# Tuning a minibinder against an Imm1 family immunity protein

An aspartate sits on a strand of this Imm1 family immunity protein from Micromonosporaceae, a negative charge in a site it shares with a phenylalanine and several tyrosines. The binder was a 91-residue miniprotein. Every structure and every effect on binding described here came from computation, not from an experiment.

Target sequence: MSSGYLLYWGADNTASATTMEEVDEILDRVSAAGPNMVDLTADGNDDAGLQIGVGHPHRAVVLIFDEDGGYIWQPDVPEWKESIEFSYGGQPAVYSPARTRITPVAARRAVGEYLRTGALPADMRVDPEN

Starting binder: KPPSKRAQVFVKKDPDAKDDSKKKFKIKNLNLLKDGEITKKTFTGEYSFAELKKDKKVNLTDEDGKKFELTLRGEPTEGEYMVFAGVLREL

Structure prediction before any mutation:
């Protein structure tokens, strides 16, 4: 039985994780290398999961990849002052302040809660990106 | 129904188009993410989106004539290339 998560970032980087601690360790490693988008899927389920922007010191990105998903944001956090560039698939990708309206610490909490329960912390909202 | 793949979508704006509100966009590259592998896929012809938004579906044809449906996830990024996420399914 397959269990765990698959993570993809940059032009050709992949990793697998079996626990949330391992997911966080991989995200920490990616974050330390600079702003990057990480695509995360549950093993065996490519239609759902997350996309996570890490590596900026003040803001992050979390996209719920489900049909009912969207960008996660915190109402109590102001929009960042400018657009932020993340490397996405090895290409520069510039995200607007509305899409980076979540702090790095909160983003990790959202990832952990979502992967564990399918739900978001009460202090967060989902914007369906339209 | 056929299996789907997570896609990273890279769209270069058409340099010949003069009015962005009426422009068609060309899809040049997709990175397909499946089973711990990243593979590149290219498509033939010119494809257009009347409006880019979540759950928008776009029909694509590869170099062998196979048909696919791309469902958009995420919002296109800013810049010379629009980068966004999607799900690709063979028709």
């Amino acid at each position: 039985m397959s269990s765990g998560y698959l993570l993809y970032w940059g032009a050709d980087n992949t990793a697998s994780a079996t626990t949330m601690e391992e997911v966080d360790e991989i995200l920490d490693r990616v974050s330390a290398a600079g702003p990057n988008m990480v695509d995360l899927t549950a093993d065996g389920n490519d239609d759902a999961g997350l996309q996570i922007g890490v590596g900026h010191p003040h803001r992050a990105v979390v996209l719920i990849f489900d049909e009912d998903g969207g960008y996660i944001w915190q109402p109590d956090v102001p929009e960042w002052k400018e657009s932020i560039e993340f490397s996405y698939g090895g290409q520069p990708a510039v995200y607007s302040p509305a899409r980076t309206r979540i702090t790095p610490v909160a983003a990790r909490r959202a990832v952990g809660e979502y992967l564990r329960t399918g739900a978001l912390p009460a202090d967060m909202r989902v914007d369906p990106e339209n | 129904k056929p299996p789907s793949k997570r896609a990273q979508v890279f769209v270069k704006k058409d340099p010949d188009a003069k009015d962005d509100s009426k422009k068609k966009f060309k899809i040049k590259n997709l990175n397909l993410l499946k089973d711990g592998e990243i593979t590149k896929k290219t498509f033939t012809g010119e494809y257009s989106f009347a409006e880019l938004k979540k759950d928008k579906k776009v029909n694509l044809t590869d170099e062998d004539g196979k048909k696919f449906e791309l469902t958009l996830r995420g919002e296109p990024t800013e810049g010379e290339y629009m980068v966004f996420a999607g799900v690709l399914r063979e028709l």

Each round mutated the baseline, meaning the best design so far, and was judged against it.

Round 1. The binder received valine in place of Gly36, lysine in place of Ile38 and glutamine in place of Glu75. Gly36 and Ile38 had both contacted target Tyr8 and Thr14, while Glu75, in a loop, had paired with target Arg99. I'd call this trio a heavy loser for predicted binding. No reliable bound arrangement emerged, so contacts could not explain the loss.

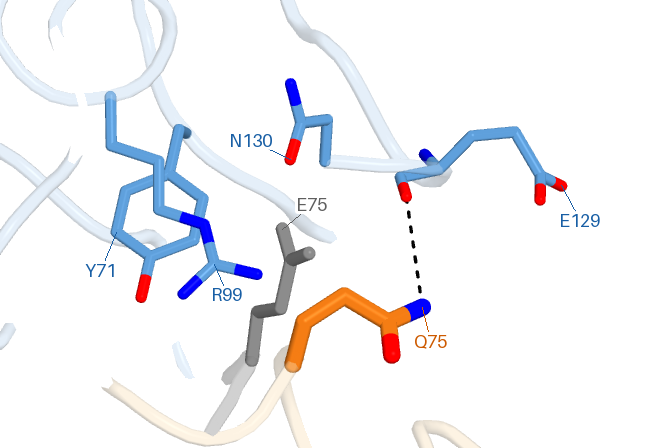
Glutamine (orange) in place of binder Glu75 (gray), with target Tyr71, Arg99, Glu129 and Asn130 in blue. The close-ups each come from a single predicted structure, whose polar contacts are dashed; only those that persist from model to model count as bonds in the text.

Round 2. Arginine went in place of Leu33, which had rested on target Tyr8 and Asp39, and tyrosine in place of Arg73, which had contacted target Phe65. With these mutations, the modelled association seemed to deteriorate sharply. The tyrosine still met Phe65 but lacked the hydrogen bond to its backbone, and binder Arg33 and Gln8 both lost hold of Asp39. A long, charged side chain may have fitted poorly in the leucine's spot.

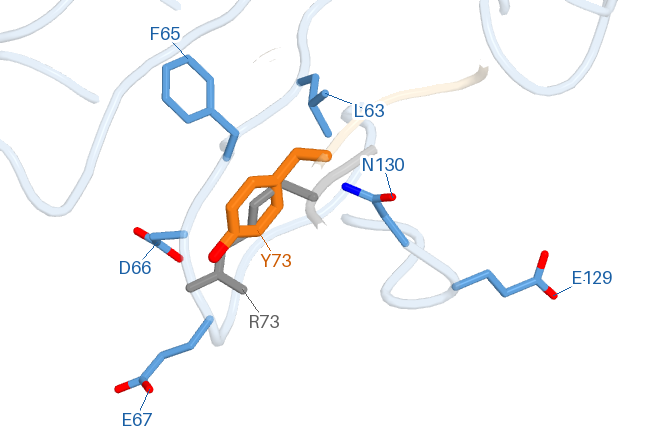
Tyrosine in place of binder Arg73, with target Phe65 and Asp66.

Round 3. Asparagine went in place of both Arg6 and Gln8, and serine in place of Thr77. The first two had bonded to target Asp39 from the binder's first strand, while Thr77 had lain along target Ala93 to Tyr95. Here's my read on these mutations: probably a large loss in predicted affinity. The binder could not be placed with confidence, perhaps because shorter side chains fell short of their partners.

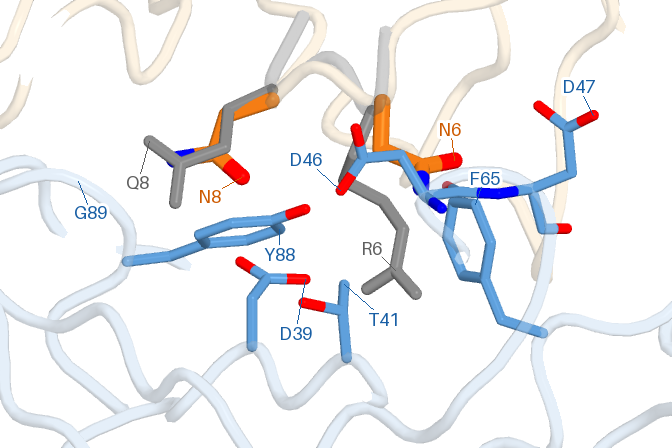
Asparagine in place of binder Arg6 and Gln8, laid onto the baseline's pose, with target Asp39, Phe65 and Tyr88.

Round 4. This variant had leucine in place of Phe10, glutamate in place of Leu33 and asparagine in place of Gly74. On the target, Phe10 had touched Gly89 and Gln91, Leu33 had covered Tyr8 and Asp39, and Gly74's backbone had bonded to Glu129. By prediction, the mutant should bind far less avidly than the baseline. Leu10 kept only Gln91, and Glu33 hardly engaged, possibly repelled by Asp39. Asn74 met target Leu63, while neighbouring Glu75 lost target Tyr71 and Arg99.

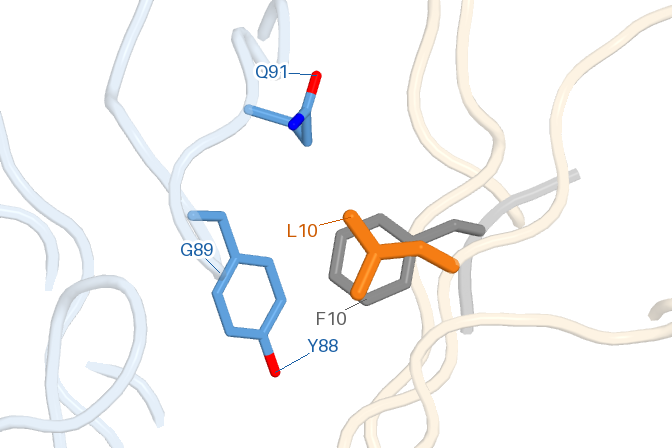
Leucine in place of binder Phe10, with target Tyr88, Gly89 and Gln91.

Round 5. Lysine went in place of Arg6, the salt-bridge partner of target Asp39, with phenylalanine in place of Leu33 by target Tyr8 and leucine in place of Thr77 by target Val94. Computed binding strength seemed lower than for the baseline. Lys6 kept the salt bridge and bonded to target backbone, Phe33 kept leucine's partners, and Leu77 traded target Val94 for Tyr88. These contacts offered no clear cause.

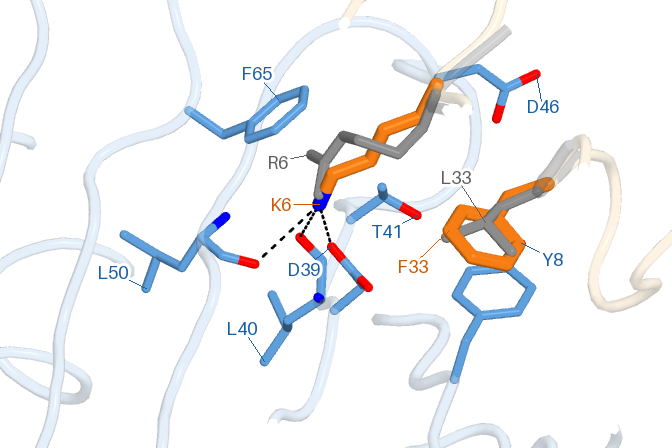
Lysine in place of binder Arg6 and phenylalanine in place of Leu33, with target Tyr8, Asp39 and Phe65.

Round 6. The binder took methionine in place of Arg6, arginine in place of Lys54 and leucine in place of Glu78. Arg6 had paired with target Asp39 and Glu78 had bonded backbone to backbone with target Val94; helical Lys54 had no lasting contact. I'd call this set a big loser for modelled binding. The binder shifted and Leu78 left Val94. Met6 lay against target Asp39 and Phe65 without a salt bridge, suggesting that bulk could not substitute for charge.

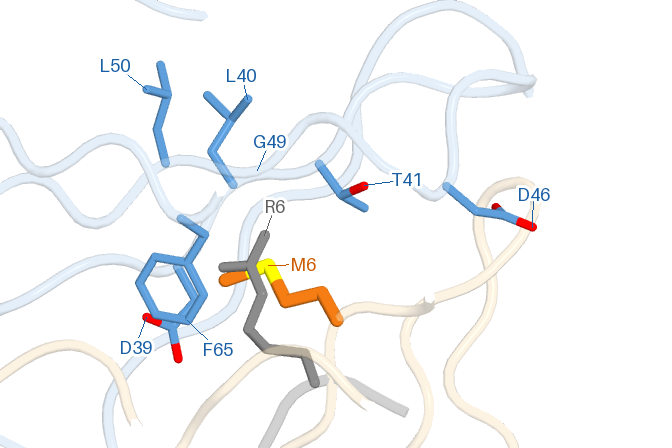
Methionine in place of binder Arg6, with target Asp39, Thr41 and Phe65.

Round 7. Serine went in place of Arg6, opposite target Asp39, glutamate in place of Ala7, which had grazed target Tyr88, and serine in place of Asp55, off the interface. With these mutations, the predicted association seemed to deteriorate greatly. No dependable complex appeared. Removing a positive charge and adding a negative one near an acidic patch was a plausible cause.

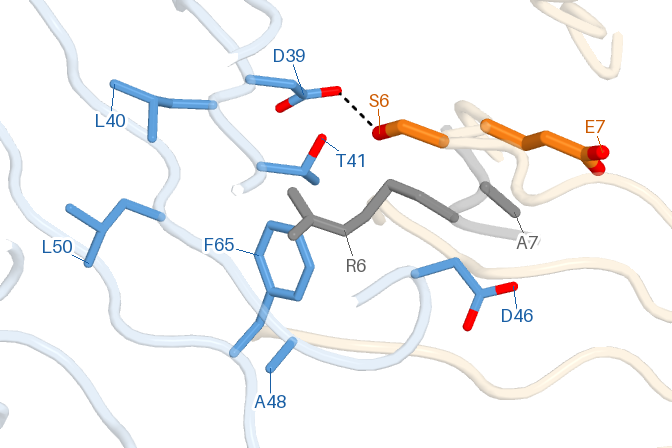
Serine in place of binder Arg6 and glutamate in place of Ala7, with target Asp39, Asp46 and Phe65.

Round 8. Tryptophan went in place of Phe10, by target Gly89 and Gln91; leucine in place of Ile38, on target Tyr8, Asp12 and Thr14; and aspartate in place of Glu75, the partner of target Arg99. Here's my read on this combination: probably a steep loss in computed affinity. Trp10 reached target Ala11, Leu38 kept only Asp12, and Asp75 held its salt bridge. The binder moved, shedding contacts with target Asp39 and Asp46, so shape apparently mattered even with similar chemistry.

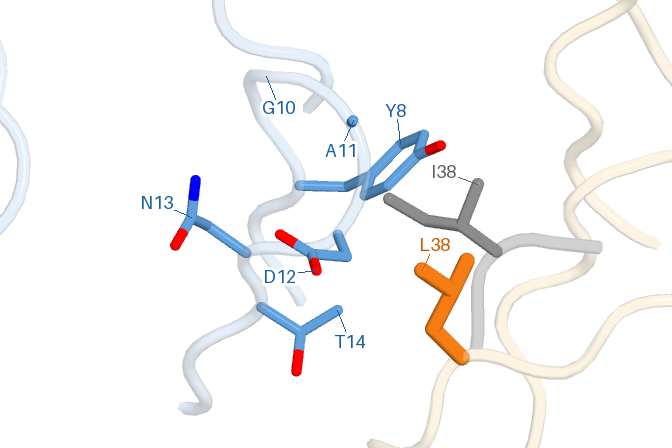
Leucine in place of binder Ile38, with target Tyr8, Asp12 and Thr14.

Round 9. The binder received serine in place of Lys5, arginine in place of Asn31 and asparagine in place of Asp35. Lys5 had lacked a stable partner, Asn31 had brushed target Gly89, and Asp35 had skimmed target Leu6 and Tyr8. By prediction, this mutant should bind more avidly than the baseline, and it became the first to replace the starting design. From the third strand, Arg31 hydrogen-bonded to the backbone of target Gly10 and Ala11. Its reach into that loop may explain the gain, though it was never tried alone.

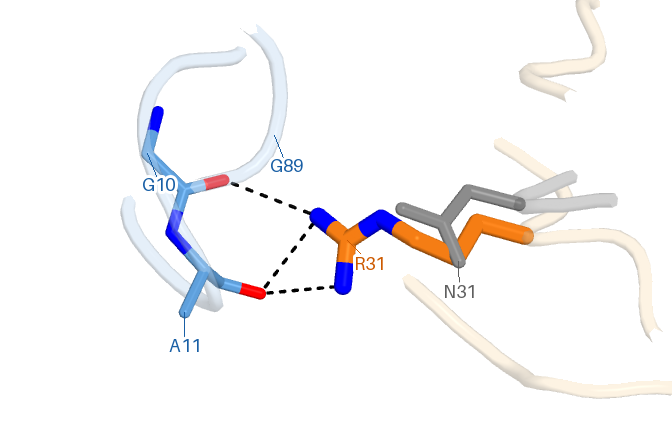
Arginine in place of binder Asn31, with target Gly10, Ala11 and Gly89.

Round 10. Aspartate went in place of Gln8, which had hydrogen-bonded to target Asp39, and leucine in place of Ala85, which had sat against target Phe65. Modelled binding strength seemed lower than for the new baseline. Both new side chains contacted target Tyr88, but Asp8 set a negative charge beside Asp39. That repulsion probably outweighed any added packing.

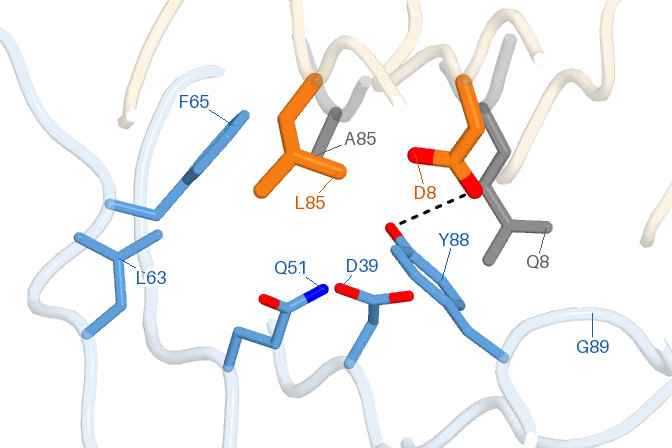
Leucine in place of binder Ala85 and aspartate in place of Gln8, with target Asp39, Phe65 and Tyr88.

Round 11. This variant had tyrosine in place of Ser4, asparagine in place of Gly74 and phenylalanine in place of Thr77. These loop residues had, respectively, bonded to target Asp47, grazed target Tyr71 and leaned on target Ala93 and Tyr95. I'd call the trio a major loser for predicted binding. Asn74 bonded to target Gln51, but Tyr4 lost serine's hydrogen bond and Phe77 found no steady partner. Binder Glu75 and Glu78 lost bonds too, suggesting that their loop could not accommodate the bulk.

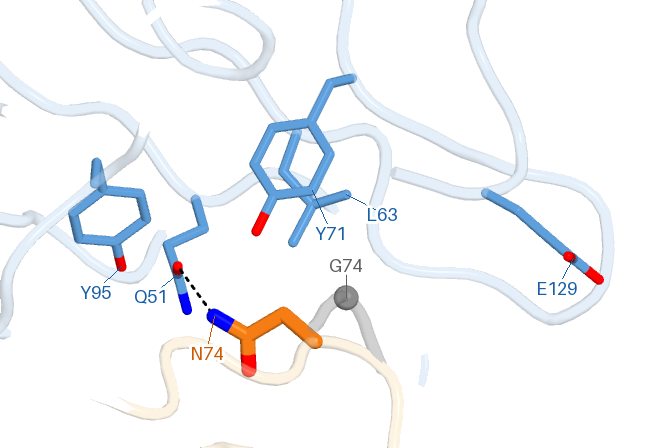
Asparagine in place of binder Gly74, with target Gln51, Leu63 and Tyr71.

Round 12. Serine went in place of Lys1, which had lightly touched target Asp47; phenylalanine in place of Leu33, on target Tyr8 and Asp39; and aspartate in place of binder Glu46, outside the interface. With these mutations, the computed association seemed to deteriorate. Phe33 kept both partners, but binder Gln8 lost its bond to Asp39, perhaps crowded by the ring, although round 5 showed no such effect.

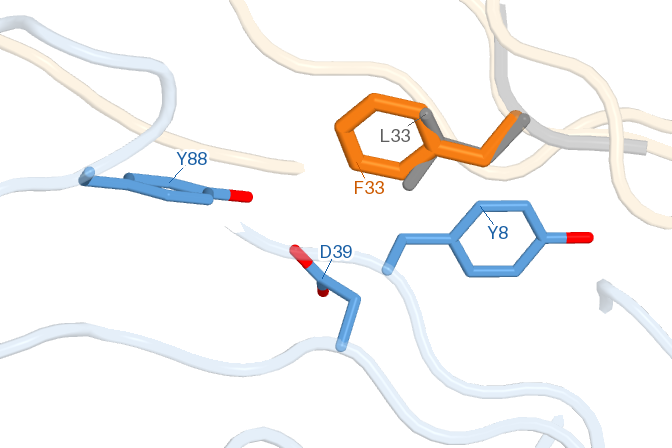
Phenylalanine in place of binder Leu33, with target Tyr8, Asp39 and Tyr88.

Round 13. The binder took aspartate in place of Ser5, tyrosine in place of Arg6 and tyrosine in place of Phe84. Arg6 had held target Asp39 and nearby backbone, while Ser5 and Phe84 had just reached target Asp46 and Tyr88, respectively. Here's my read on this set: probably a large loss in predicted affinity. Tyr6 settled against target Thr41 and Phe65, and the binder shifted. Losing arginine's polar network likely contributed.

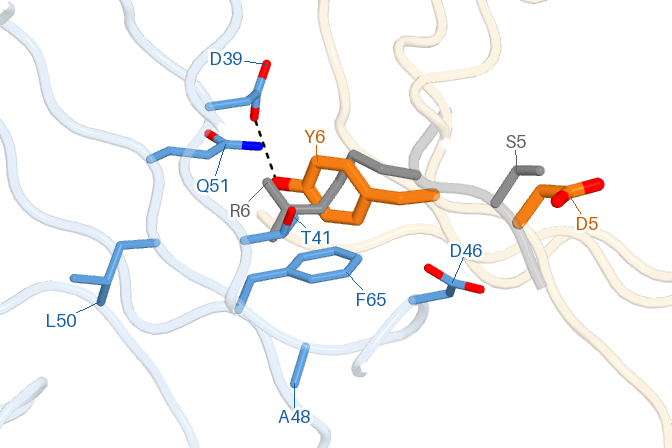
Tyrosine in place of binder Arg6 and aspartate in place of Ser5, with target Asp39, Asp46 and Phe65.

Round 14. Tyrosine went in place of Gln8, which had contacted target Asp39 and Tyr88, and isoleucine in place of Arg73, which had lain on target Phe65 and Asp66. As modelled, the mutant should bind much less avidly than the baseline. The tyrosine still bonded to Asp39, and Ile73 met target Leu63 and Phe65. However, binder Arg6 lost its bonds to the backbone of target Leu40 and Ala48, possibly nudged by the new ring.

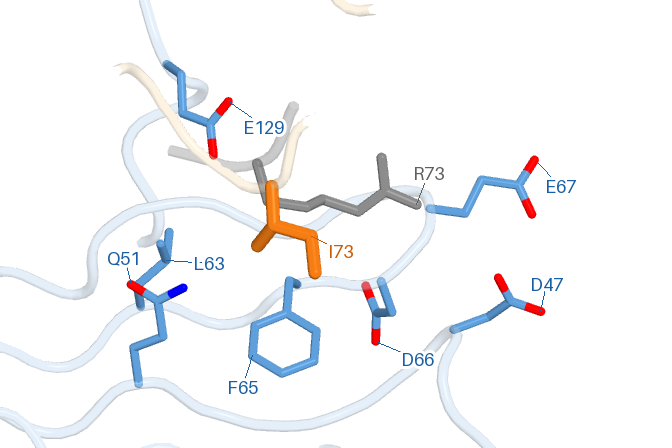
Isoleucine in place of binder Arg73, with target Leu63, Phe65 and Asp66.

Round 15. Phenylalanine went in place of Tyr47, on a binder strand, and leucine in place of Phe49, in its helix. Neither had been in steady contact with the target. Predicted binding strength seemed higher than for the baseline, and both mutations were carried forward. The new residues also stayed off the interface, so contacts did not explain the gain; an adjustment within the binder's fold was one possibility.

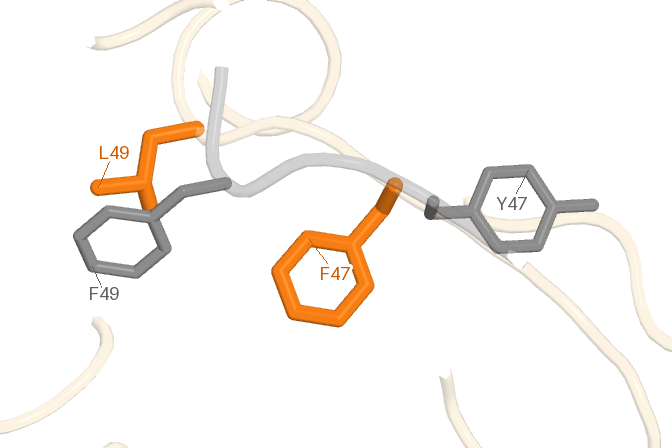
Phenylalanine in place of binder Tyr47 and leucine in place of Phe49, with no target residue close enough to draw.

Round 16. The binder received lysine in place of Glu37, asparagine in place of Arg73 and leucine in place of Gly86. Arg73 had engaged target Phe65 and Asp66, while Glu37 had brushed target Tyr8 and Gly86 had skimmed Phe65. I'd call these mutations a severe loser for computed binding. No trustworthy placement emerged, leaving the cause open.

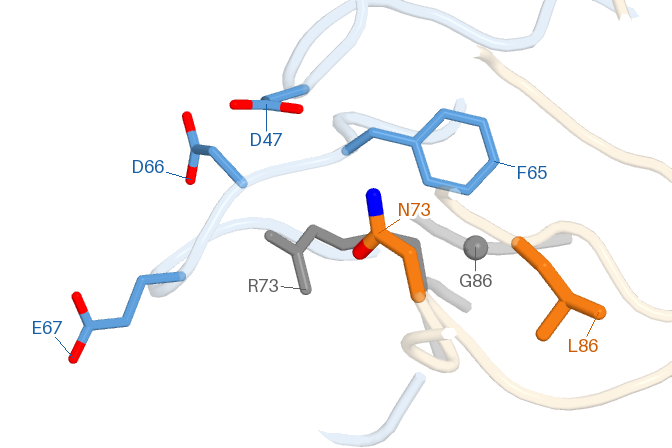
Asparagine in place of binder Arg73 and leucine in place of Gly86, with target Phe65 and Asp66.

The best design came from round 15 and was predicted to bind far better than the start. It carried Ser5, Arg31 and Asn35 from round 9, plus Phe47 and Leu49.

Final binder: KPPSSRAQVFVKKDPDAKDDSKKKFKIKNLRLLKNGEITKKTFTGEFSLAELKKDKKVNLTDEDGKKFELTLRGEPTEGEYMVFAGVLREL

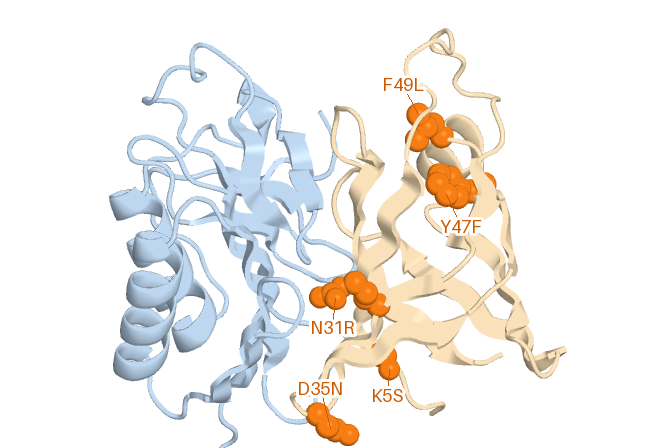
The final complex, with the target pale blue, the binder pale orange and side chains that differ from the start as orange spheres.

What did this target want? Mutations always came in groups, so each preference is an inference. The predictions favored arginine at binder position 6, pairing with target Asp39 while bonding to nearby backbone, supported by a neutral glutamine at 8 and a leucine at 33. They also favored a long hydrogen-bond donor at 31. Around that centre, binder Phe10, Ile38, Val83, Ala85 and Val87 supplied nonpolar packing, Arg73 covered target Phe65, and Lys34 and Glu75 paired with target Asp46 and Arg99, respectively.

The predictions disfavored removing the positive charge at 6, placing acids near target Asp39, and enlarging binder Gly74 or Thr77. Both predicted gains left the established contact residues alone and changed positions at the rim or away from the interface.